# Binding a charged surface on a HEPN domain protein

Lysine and arginine pose a double problem for a binder: their charged tips need water or a polar partner, while their hydrocarbon stems favor nonpolar company. The site considered here, on a HEPN domain-containing protein from *Mesorhizobium*, sets helices rich in these residues beside a loop bearing aromatic side chains. The binder is a 70-residue miniprotein.

Target sequence: MGDAAAKKPKVIHGKDMTAYGVFCLAQTYRMSADALGQIGPQMSDHPRRLLYFQALENYLRSFQLLGGTTPEDVRDYNHNFAARLTACKALGLQLPKEVQDFIQSPKRSKEYVRIRYDYRLDKQGVPWQAERTMERLRAVVAEVEKAVDVTVQASNPEFIMLADIKLTKISASGP

Starting binder sequence: GLSYKEIAKKAADFAEKHVTEKEKKYIEVLRKYAGVVSEEDLEDFVDRVGLFIEDKDYEELMKKVEELKQ

Backbone model:
């Protein structure tokens, strides 16, 4: 007597295919960042940090699309994490307060832009490792993925997530 | 006011107090770079130092930097 009508799977049209594609892209960025963490501290953590930010951005973009926001309007948020989160919350996204605070901080948008474009100080080749803030970013991305996944599953229960594919074959480079 | 190099050095000093022991080596490298910070580099330098510290401490750092700029 279970009941698909109570879970109300949505008939998928073109917009929903785009949202699922963006969700999968976010998972690819997150899995790639996880894989870079397995390589160890032989390179700067900035590329890994960038990939986590790209995952975060795309998880939120996916939620906006599922909520009916047009691709053009989603694009117009650029890298403004606080505004994008506000829009997602208005569409019903629920996140722990500490996750919301992290995303809403002015530091997030500045950090994302800075690590993408300003690299003069990175030319030293120093393998920067800001482990504590990296772990916080990773945890935030994981919480956002989980929260957005609830809506993805409700909209298309047959969708198979990339999260079921482990990157166990990517190991830290030796020396 | 303080020169941009002096502000950058003070930002590194602040961050050193708020990072893990393992992270202090990165702050020391950034401190050496403070000696070549110009006006256009200061914001980027402070944000790079800020990558290592928690958000609450970053807010305090930004307040201190603004005070030192006058």
């Amino acid at each position: 007597m279970g009941d698909a009508a109570a879970k109300k799977p949505k008939v998928i049209h073109g917009k929903d295919m785009t949202a699922y594609g963006v969700f999968c892209l976010a998972q690819t960025y997150r899995m790639s960042a996880d894989a870079l963490g397995q390589i160890g501290p032989q390179m700067s953590d900035h590329p890994r940090r960038l990939l986590y930010f790209q995952a975060l951005e795309n998880y939120l973009r996916s939620f906006q699309l599922l909520g009916g926001t047009t691709p053009e309007d989603v694009r117009d948020y650029n890298h403004n994490f606080a505004a994008r989160l506000t829009a997602c919350k208005a569409l019903g996204l629920q996140l722990p307060k500490e996750v919301q605070d992290f995303i809403q901080s002015p530091k997030r948008s500045k950090e994302y832009v800075r690590i993408r474009y300003d690299y003069r100080l990175d030319k030293q080749g120093v393998p920067w490792q800001a482990e504590r803030t990296m772990e916080r970013l990773r945890a935030v991305v994981a919480e956002v993925e989980k929260a957005v996944d609830v809506t993805v599953q409700a909209s298309n229960p047959e969708f198979i997530m990339l999260a079921d594919i482990k990157l166990t074959k990517i190991s830290a480079s030796g020396p | 006011g303080l020169s941009y190099k002096e502000i950058a050095k003070k930002a590194a000093d602040f961050a050193e107090k708020h990072v893990t022991e393992k992270e202090k080596k990165y702050i020391e490298v950034l401190r050496k770079y403070a000696g070549v910070v110009s006006e256009e580099d200061l914001e980027d330098f402070v944000d790079r130092v800020g990558l290592f510290i928690e958000d609450k401490d970053y807010e305090e750092l930004m307040k201190k930097v603004e005070e030192l700029k006058q």

All structures and binding effects described here are computed predictions, and none is an experimental observation.

Initially, the binder's second helix lies against the target loop around Trp128, while its third helix meets target His46, Arg114 and Ile115. Each design makes several replacements in the baseline, meaning the best binder so far.

## Design 1

In a word, the predicted effect of Val37→Lys with Leu51→Phe is neutral. Binder position 37 has no lasting contact with the target in either form. Leu51, in the third helix, rests against target His46, Arg49, Glu111 and Ile115. Phenylalanine keeps the contacts with His46 and Arg49 and a backbone hydrogen bond to target Thr133, but loses Glu111 and Ile115, so its larger surface seems to bring no net benefit here. The starting sequence remains the baseline.

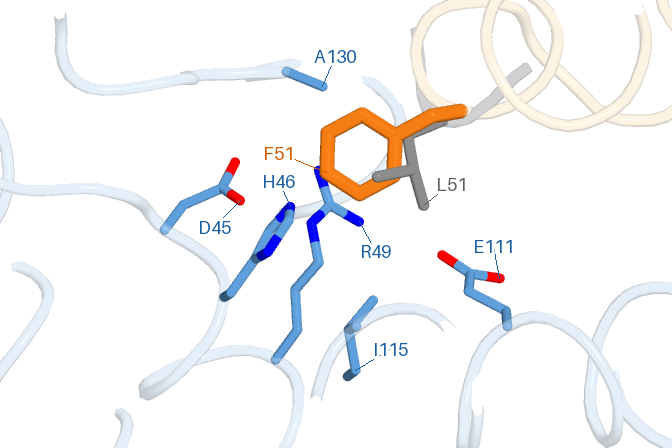
Leu51→Phe near target His46, Arg49, Glu111 and Ile115, with the old side chain gray, the new one orange and target residues blue. Throughout, dashed lines are the polar contacts of just the one model drawn; only those that persist from model to model count as bonds in the text.

## Design 2

With His18→Lys, Lys24→Leu, Ile27→Leu and Arg48→Tyr, predicted recognition of the target is poorer. Binder position 18 keeps its backbone hydrogen bond to target Arg132, and positions 24 and 27 lie outside the interface.

Arg48, in the binder's third helix, forms hydrogen bonds to target His46 and the backbone of Arg114 and Asp118, plus a salt bridge to Asp122. Tyrosine trades these for aromatic packing and a hydrogen bond to the backbone of target Tyr117. Losing that polar network may explain the decline, although the other replacements could affect the fold. None is kept.

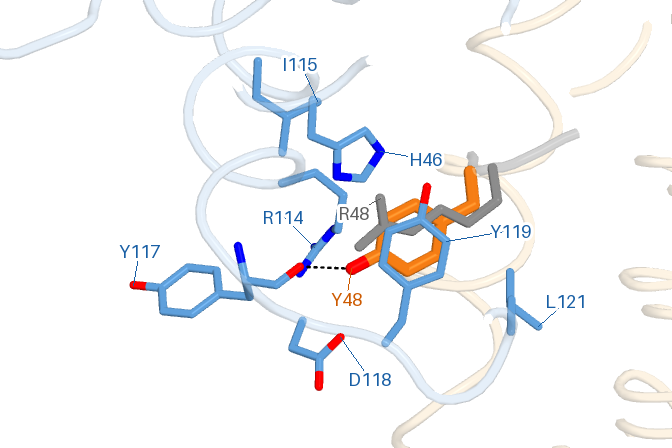
Arg48→Tyr among target His46, Arg114, Tyr117, Asp118, Tyr119 and Leu121.

## Design 3

For Ala34→Met, Asp44→Glu, Leu51→Phe and Glu54→Met, the computed verdict is an improved binder. Binder Asp44 sits near a like charge, target Asp118; the longer glutamate instead lies against target Arg114 and pairs with Arg120. Phe51 now touches target His46, Glu111, Arg114 and Ile115. In the following loop, Met54 gives up salt bridges to target Arg132 and Arg136 but packs against both and Thr133, as suits a flexible nonpolar chain among arginine stems. Met34 only grazes target Arg120.

Relieved repulsion and broader packing probably contribute, but no replacement can be credited alone. All four enter the baseline.

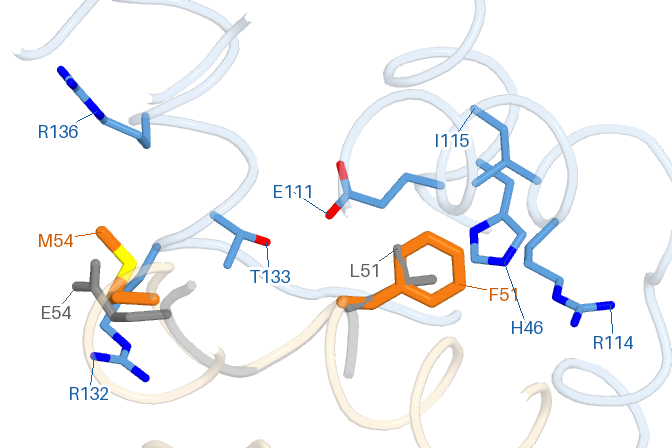
Leu51→Phe and Glu54→Met with target His46, Glu111, Arg114, Ile115, Arg132, Thr133 and Arg136.

## Design 4

In the model, Phe51→Tyr with Asp55→Ser appears to leave the binder far worse at binding. No reliable bound arrangement emerges, so any explanation rests on the baseline's contacts. Asp55, in the binder's fourth helix, forms salt bridges with target Lys107 and Arg108, which neutral serine cannot reproduce. Tyrosine also adds a hydroxyl to a closely surrounded ring, where it may lack room or a partner. The baseline stands.

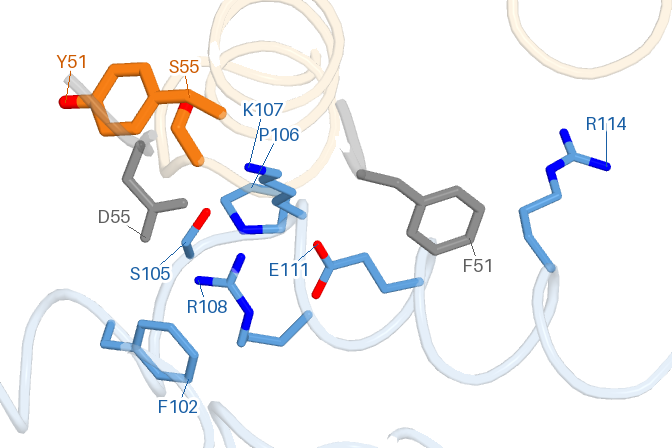
Phe51→Tyr and Asp55→Ser overlaid on the baseline pose, near target Phe102, Lys107, Arg108, Glu111 and Arg114.

## Design 5

Set against the baseline, the design carrying Lys25→Phe, Asp47→Val, Phe51→Glu and Phe52→Ile is predicted to bind much more weakly. Its placement is uncertain, but several costs are plausible. Valine cannot keep Asp47's salt bridge to target Arg114, Glu51 would bring negative charge beside target Glu111, and Ile52 lacks the ring that meets target Trp128 and Ala130. Binder Lys25 only brushes target Val126 and has less to lose. The set is discarded.

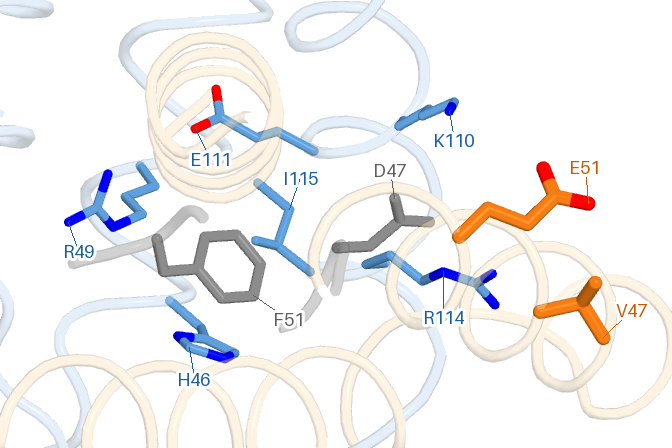
Phe51→Glu and Asp47→Val superimposed on the baseline pose, with target His46, Lys110, Glu111 and Arg114.

## Design 6

Ala11→Leu with Glu66→Lys is best read as a predicted gain for binding. These positions, in the binder's first and fourth helices, make no persistent target contact before or after. Elsewhere, binder Met34 and Arg48 gain packing against target Tyr119, while Leu30 loses target Leu121, and the salt bridges from Glu44 to target Arg120 and from Arg48 to target Asp118 disappear.

The contacts do not readily explain the gain; an indirect effect on the helical bundle is possible. Both replacements join the baseline.

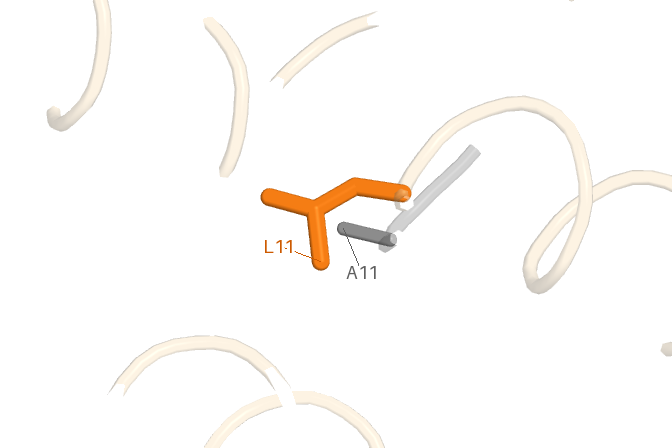
Ala11→Leu, with no target residue near enough to be drawn.

## Design 7

The prediction for Tyr33→Met, Glu44→Tyr, Arg48→Met and Tyr58→Gln is, in short, far worse. The complex cannot be modelled with confidence. In the baseline, Tyr33 hydrogen-bonds to target Gln124 and Arg48 to the backbone of target Tyr117, roles for which methionine is poorly equipped. Tyr44 would remove an acid beside target Arg114, and Gln58 a ring lying against target Lys107. Any of these losses may matter, and none of the replacements is retained.

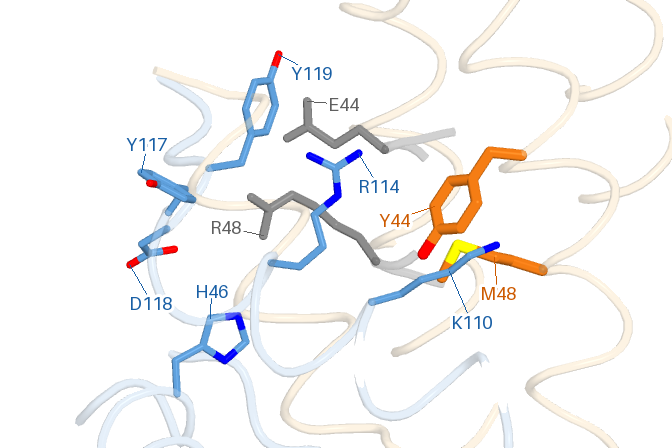
Arg48→Met and Glu44→Tyr laid onto the baseline pose, beside target Arg114, Tyr117, Asp118 and Tyr119.

## Design 8

With Val19→Glu and Glu40→Arg, modelled recognition of the target is much poorer. Binder Val19, in a loop, only skims target Arg132, and Glu40, in the third helix, has no stable target partner, yet the design finds no dependable binding position. Direct contacts do not account for this, though the altered charges might disturb the binder's own structure. The baseline is unchanged.

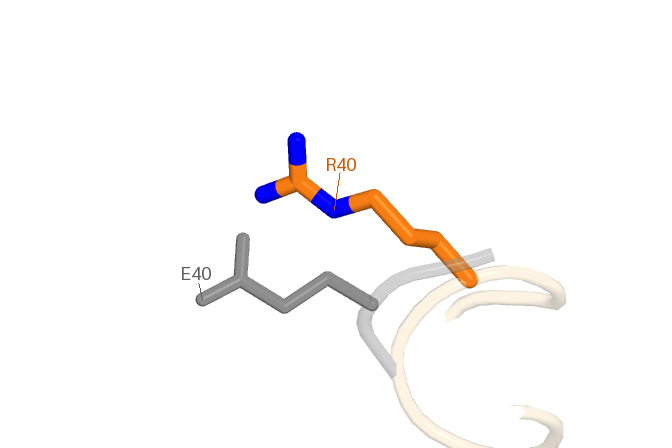
Glu40→Arg overlaid on the baseline pose, with no target residue close enough to show.

## Design 9

For His18→Phe, Glu23→Arg, Phe52→Leu and Met54→Arg, the predicted verdict is a severely impaired binder. No trustworthy complex is obtained. In the baseline, all four binder positions lie by target Arg132, so arginines at 23 and 54 could repel it. Leucine at 52 would also offer target Trp128 less surface than phenylalanine does. These effects cannot be separated, and the design is set aside.

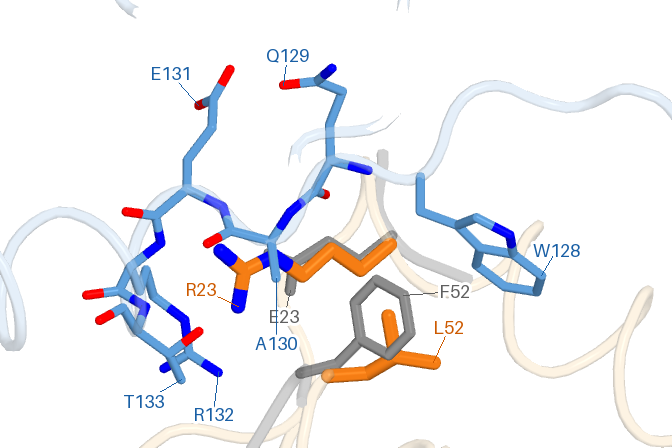
Phe52→Leu and Glu23→Arg placed on the baseline pose, along target residues Trp128 to Thr133.

## Design 10

In the model, Gly50→Asn with Phe51→Leu appears to make binding far worse. The bound geometry is unresolved. Gly50, in the binder's third helix, makes a backbone hydrogen bond to target Lys107, and adding a side chain may obstruct this close approach. Leucine could reduce packing against target Arg114, but it is accommodated in the starting binder, which cautions against blaming it alone. Neither replacement is adopted.

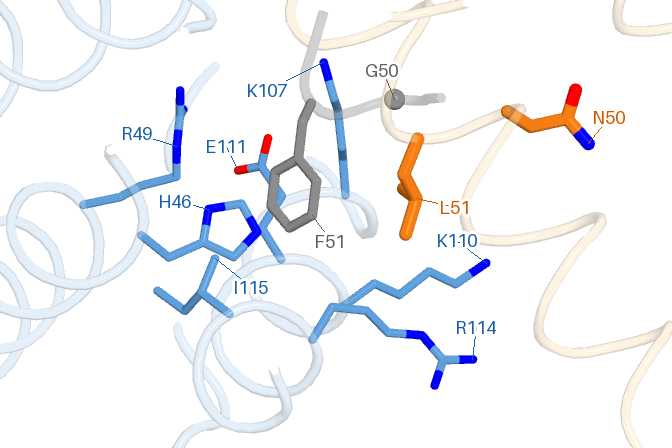
Phe51→Leu and Gly50→Asn superimposed on the baseline pose, near target His46, Lys107, Glu111 and Arg114.

## Design 11

Compared with the baseline, the design with Tyr26→Thr, Val29→Tyr, Glu44→Met and Met62→Trp is expected to bind more weakly. Tyr26, in the binder's second helix, spans target Val126, Pro127, Trp128 and Gln129 and hydrogen-bonds to the Pro127 backbone; the short threonine reaches only Trp128. Tyr29 exchanges valine's contacts with target Leu121 and Trp128 for Gln124. Met44 keeps target Arg114 but loses Tyr119, while position 62 remains marginal.

Thinner coverage of the target loop is the likely cost. The baseline is retained.

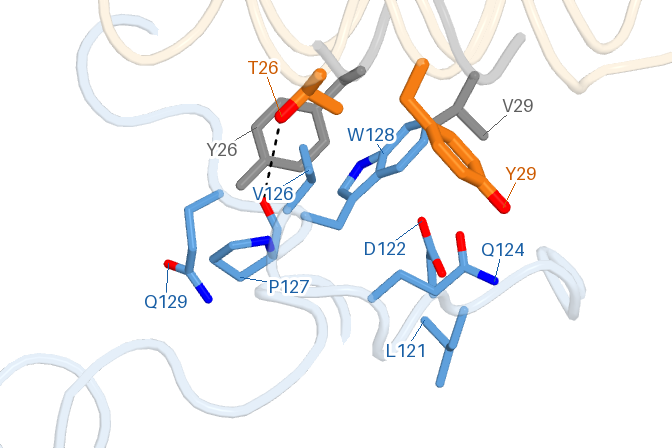
Tyr26→Thr and Val29→Tyr beside target Leu121, Gln124, Val126, Pro127 and Trp128.

## Design 12

Leu30→Ser with Asp55→Asn amounts to a large predicted loss for binding. The model cannot place this binder reliably. Serine would withdraw Leu30's nonpolar contact with target Trp128. Asparagine preserves the size of Asp55 but lacks the charge that pairs with target Lys107 and Arg108. As in design 4, the result suggests a need for this acid without isolating it, and the pair is not carried forward.

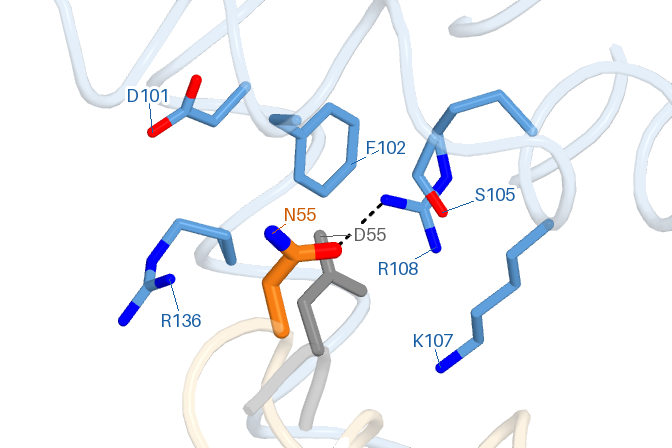
Asp55→Asn near target Phe102, Lys107, Arg108 and Arg136.

## Design 13

Summed up briefly, Val19→Lys, Thr20→Ile, Val29→Thr and Ile53→Leu give far worse predicted binding. No convincing interface is available to inspect. Lys19 would put positive charge near target Arg132, against which binder Thr20 rests, and Thr29 would bring a hydroxyl to target Leu121 and Trp128. Binder Ile53 engages target Lys107 through a backbone hydrogen bond, so leucine might act by altering the loop's shape. The baseline stays in place.

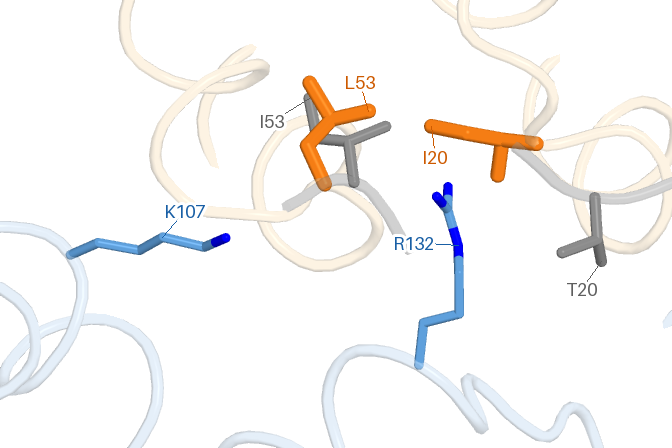
Ile53→Leu and Thr20→Ile with target Lys107 and Arg132.

## Design 14

In the design with Glu23→Arg and Phe51→Leu, computed recognition of the target is far poorer. Its orientation is uncertain. Binder Glu23 lightly touches the target stretch from Gln129 to Arg132, where reversing its charge may be unfavorable, and leucine would fill the space between target His46 and Arg114 differently from a flat ring. Both replacements recur from designs 9 and 10, but neither is tested alone and neither is kept.

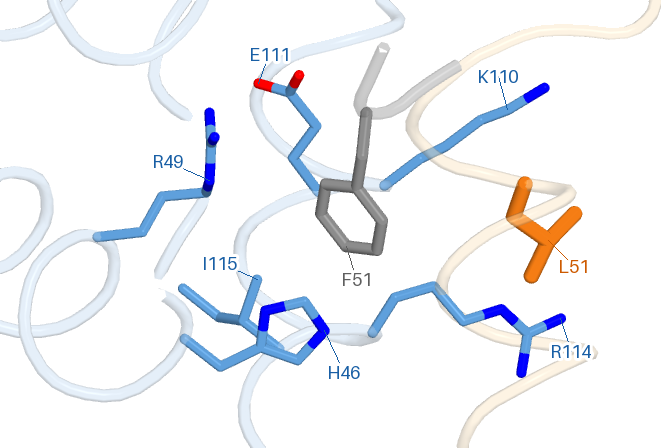
Phe51→Leu laid onto the baseline pose, among target His46, Arg49, Glu111, Arg114 and Ile115.

## Design 15

For Thr20→Tyr, Phe51→Gln, Asp55→Asn and Met62→Glu, the modelled verdict is a greatly impaired binder. It has no well-defined bound position. Gln51 would substitute a polar amide for the ring against target His46 and Ile115, while Asn55 again removes the charge facing target Lys107 and Arg108. These seem the likelier causes, although Tyr20 beside target Arg132 and Glu62 near target Lys110 may contribute. The baseline does not change.

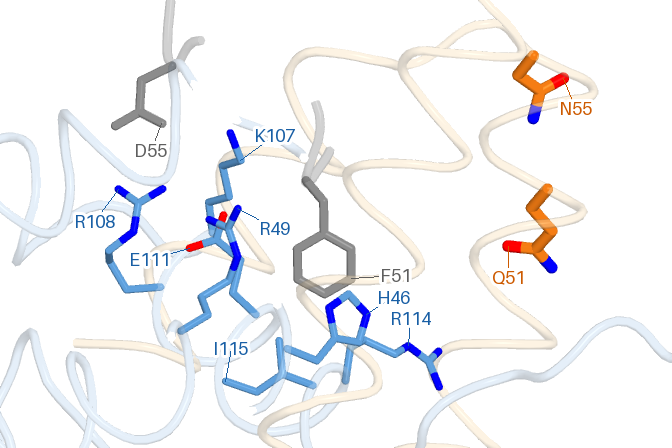
Phe51→Gln and Asp55→Asn overlaid on the baseline pose, with target His46, Lys107, Arg108 and Ile115.

## Design 16

According to the model, Lys22→Glu, Arg48→Leu, Phe51→Ile and Phe52→Tyr leave the binder much less able to bind. The new contacts cannot be assigned. Glu22 might repel nearby target Glu131, and leucine's side chain cannot replace Arg48's hydrogen bond to target Tyr117. Branched Ile51 and hydroxyl-bearing Tyr52 would reshape the neighboring surfaces that meet target Ile115 and Trp128, respectively. All four replacements are dropped.

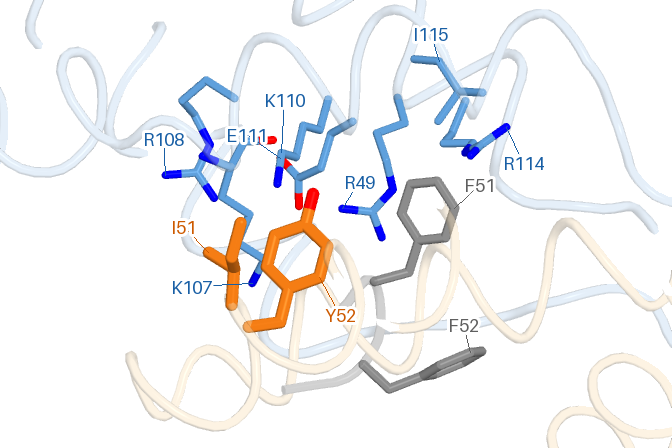
Phe51→Ile and Phe52→Tyr placed on the baseline pose, near target Arg49, Glu111, Arg114 and Ile115.

## Design 17

Relative to the baseline, the design with Val29→Met, Glu44→Gln, Asp47→Tyr and Phe51→Asn is predicted to bind far more weakly. It yields no credible bound structure. Binder Glu44, Asp47 and Phe51 all lie against target Arg114, so the replacements would strip that arginine of acidic and aromatic neighbors at once. Met29 might also crowd target Leu121 and Trp128. The baseline is kept.

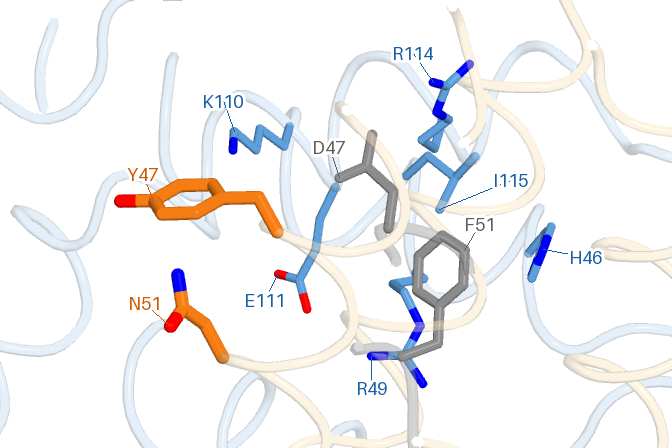
Phe51→Asn and Asp47→Tyr superimposed on the baseline pose, with target His46, Arg49, Lys110 and Arg114.

## What the target asks of a binder

Design 6 is the best overall and is predicted to bind far better than the start. It carries Ala11→Leu, Ala34→Met, Asp44→Glu, Leu51→Phe, Glu54→Met and Glu66→Lys.

Final binder sequence: GLSYKEIAKKLADFAEKHVTEKEKKYIEVLRKYMGVVSEEDLEEFVDRVGFFIMDKDYEELMKKVKELKQ

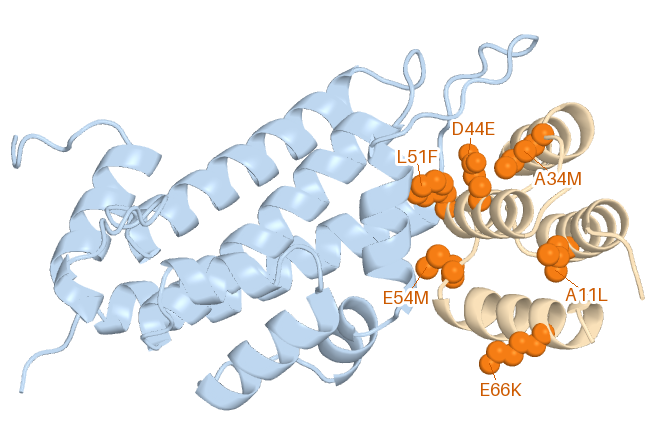
The final complex, with the target pale blue, the binder pale orange and side chains that differ from the start as orange spheres.

Because every design combines replacements, preferences at single positions remain inferences. Against the target's helices, the predictions favor acids alongside nonpolar packing. Binder Glu44 and Asp47 meet target Arg114, and Asp55 pairs with target Lys107 and Arg108. Between them, Gly50 allows a close backbone approach, Phe51 lies among target His46, Arg49, Glu111, Arg114 and Ile115, and Met54 covers target Arg132 and Thr133.

Along the target loop, the predictions favor hydrophobic coverage supported by hydrogen bonds. Binder Tyr26, Val29, Leu30 and Phe52 gather around target Trp128, and Met34 meets target Tyr119. Binder Tyr26, Tyr33 and Arg48 hydrogen-bond to target Pro127, Gln124 and Tyr117, respectively. Away from the interface, Leu11 and Lys66 are favored as a pair, for reasons that remain unclear.

The same predictions argue against neutralizing the binder's acids at 44, 47 and 55, placing polar residues at 51, adding positive charge at 19, 23 or 54 near target Arg132, replacing Arg48, or shortening the side chains around target Trp128.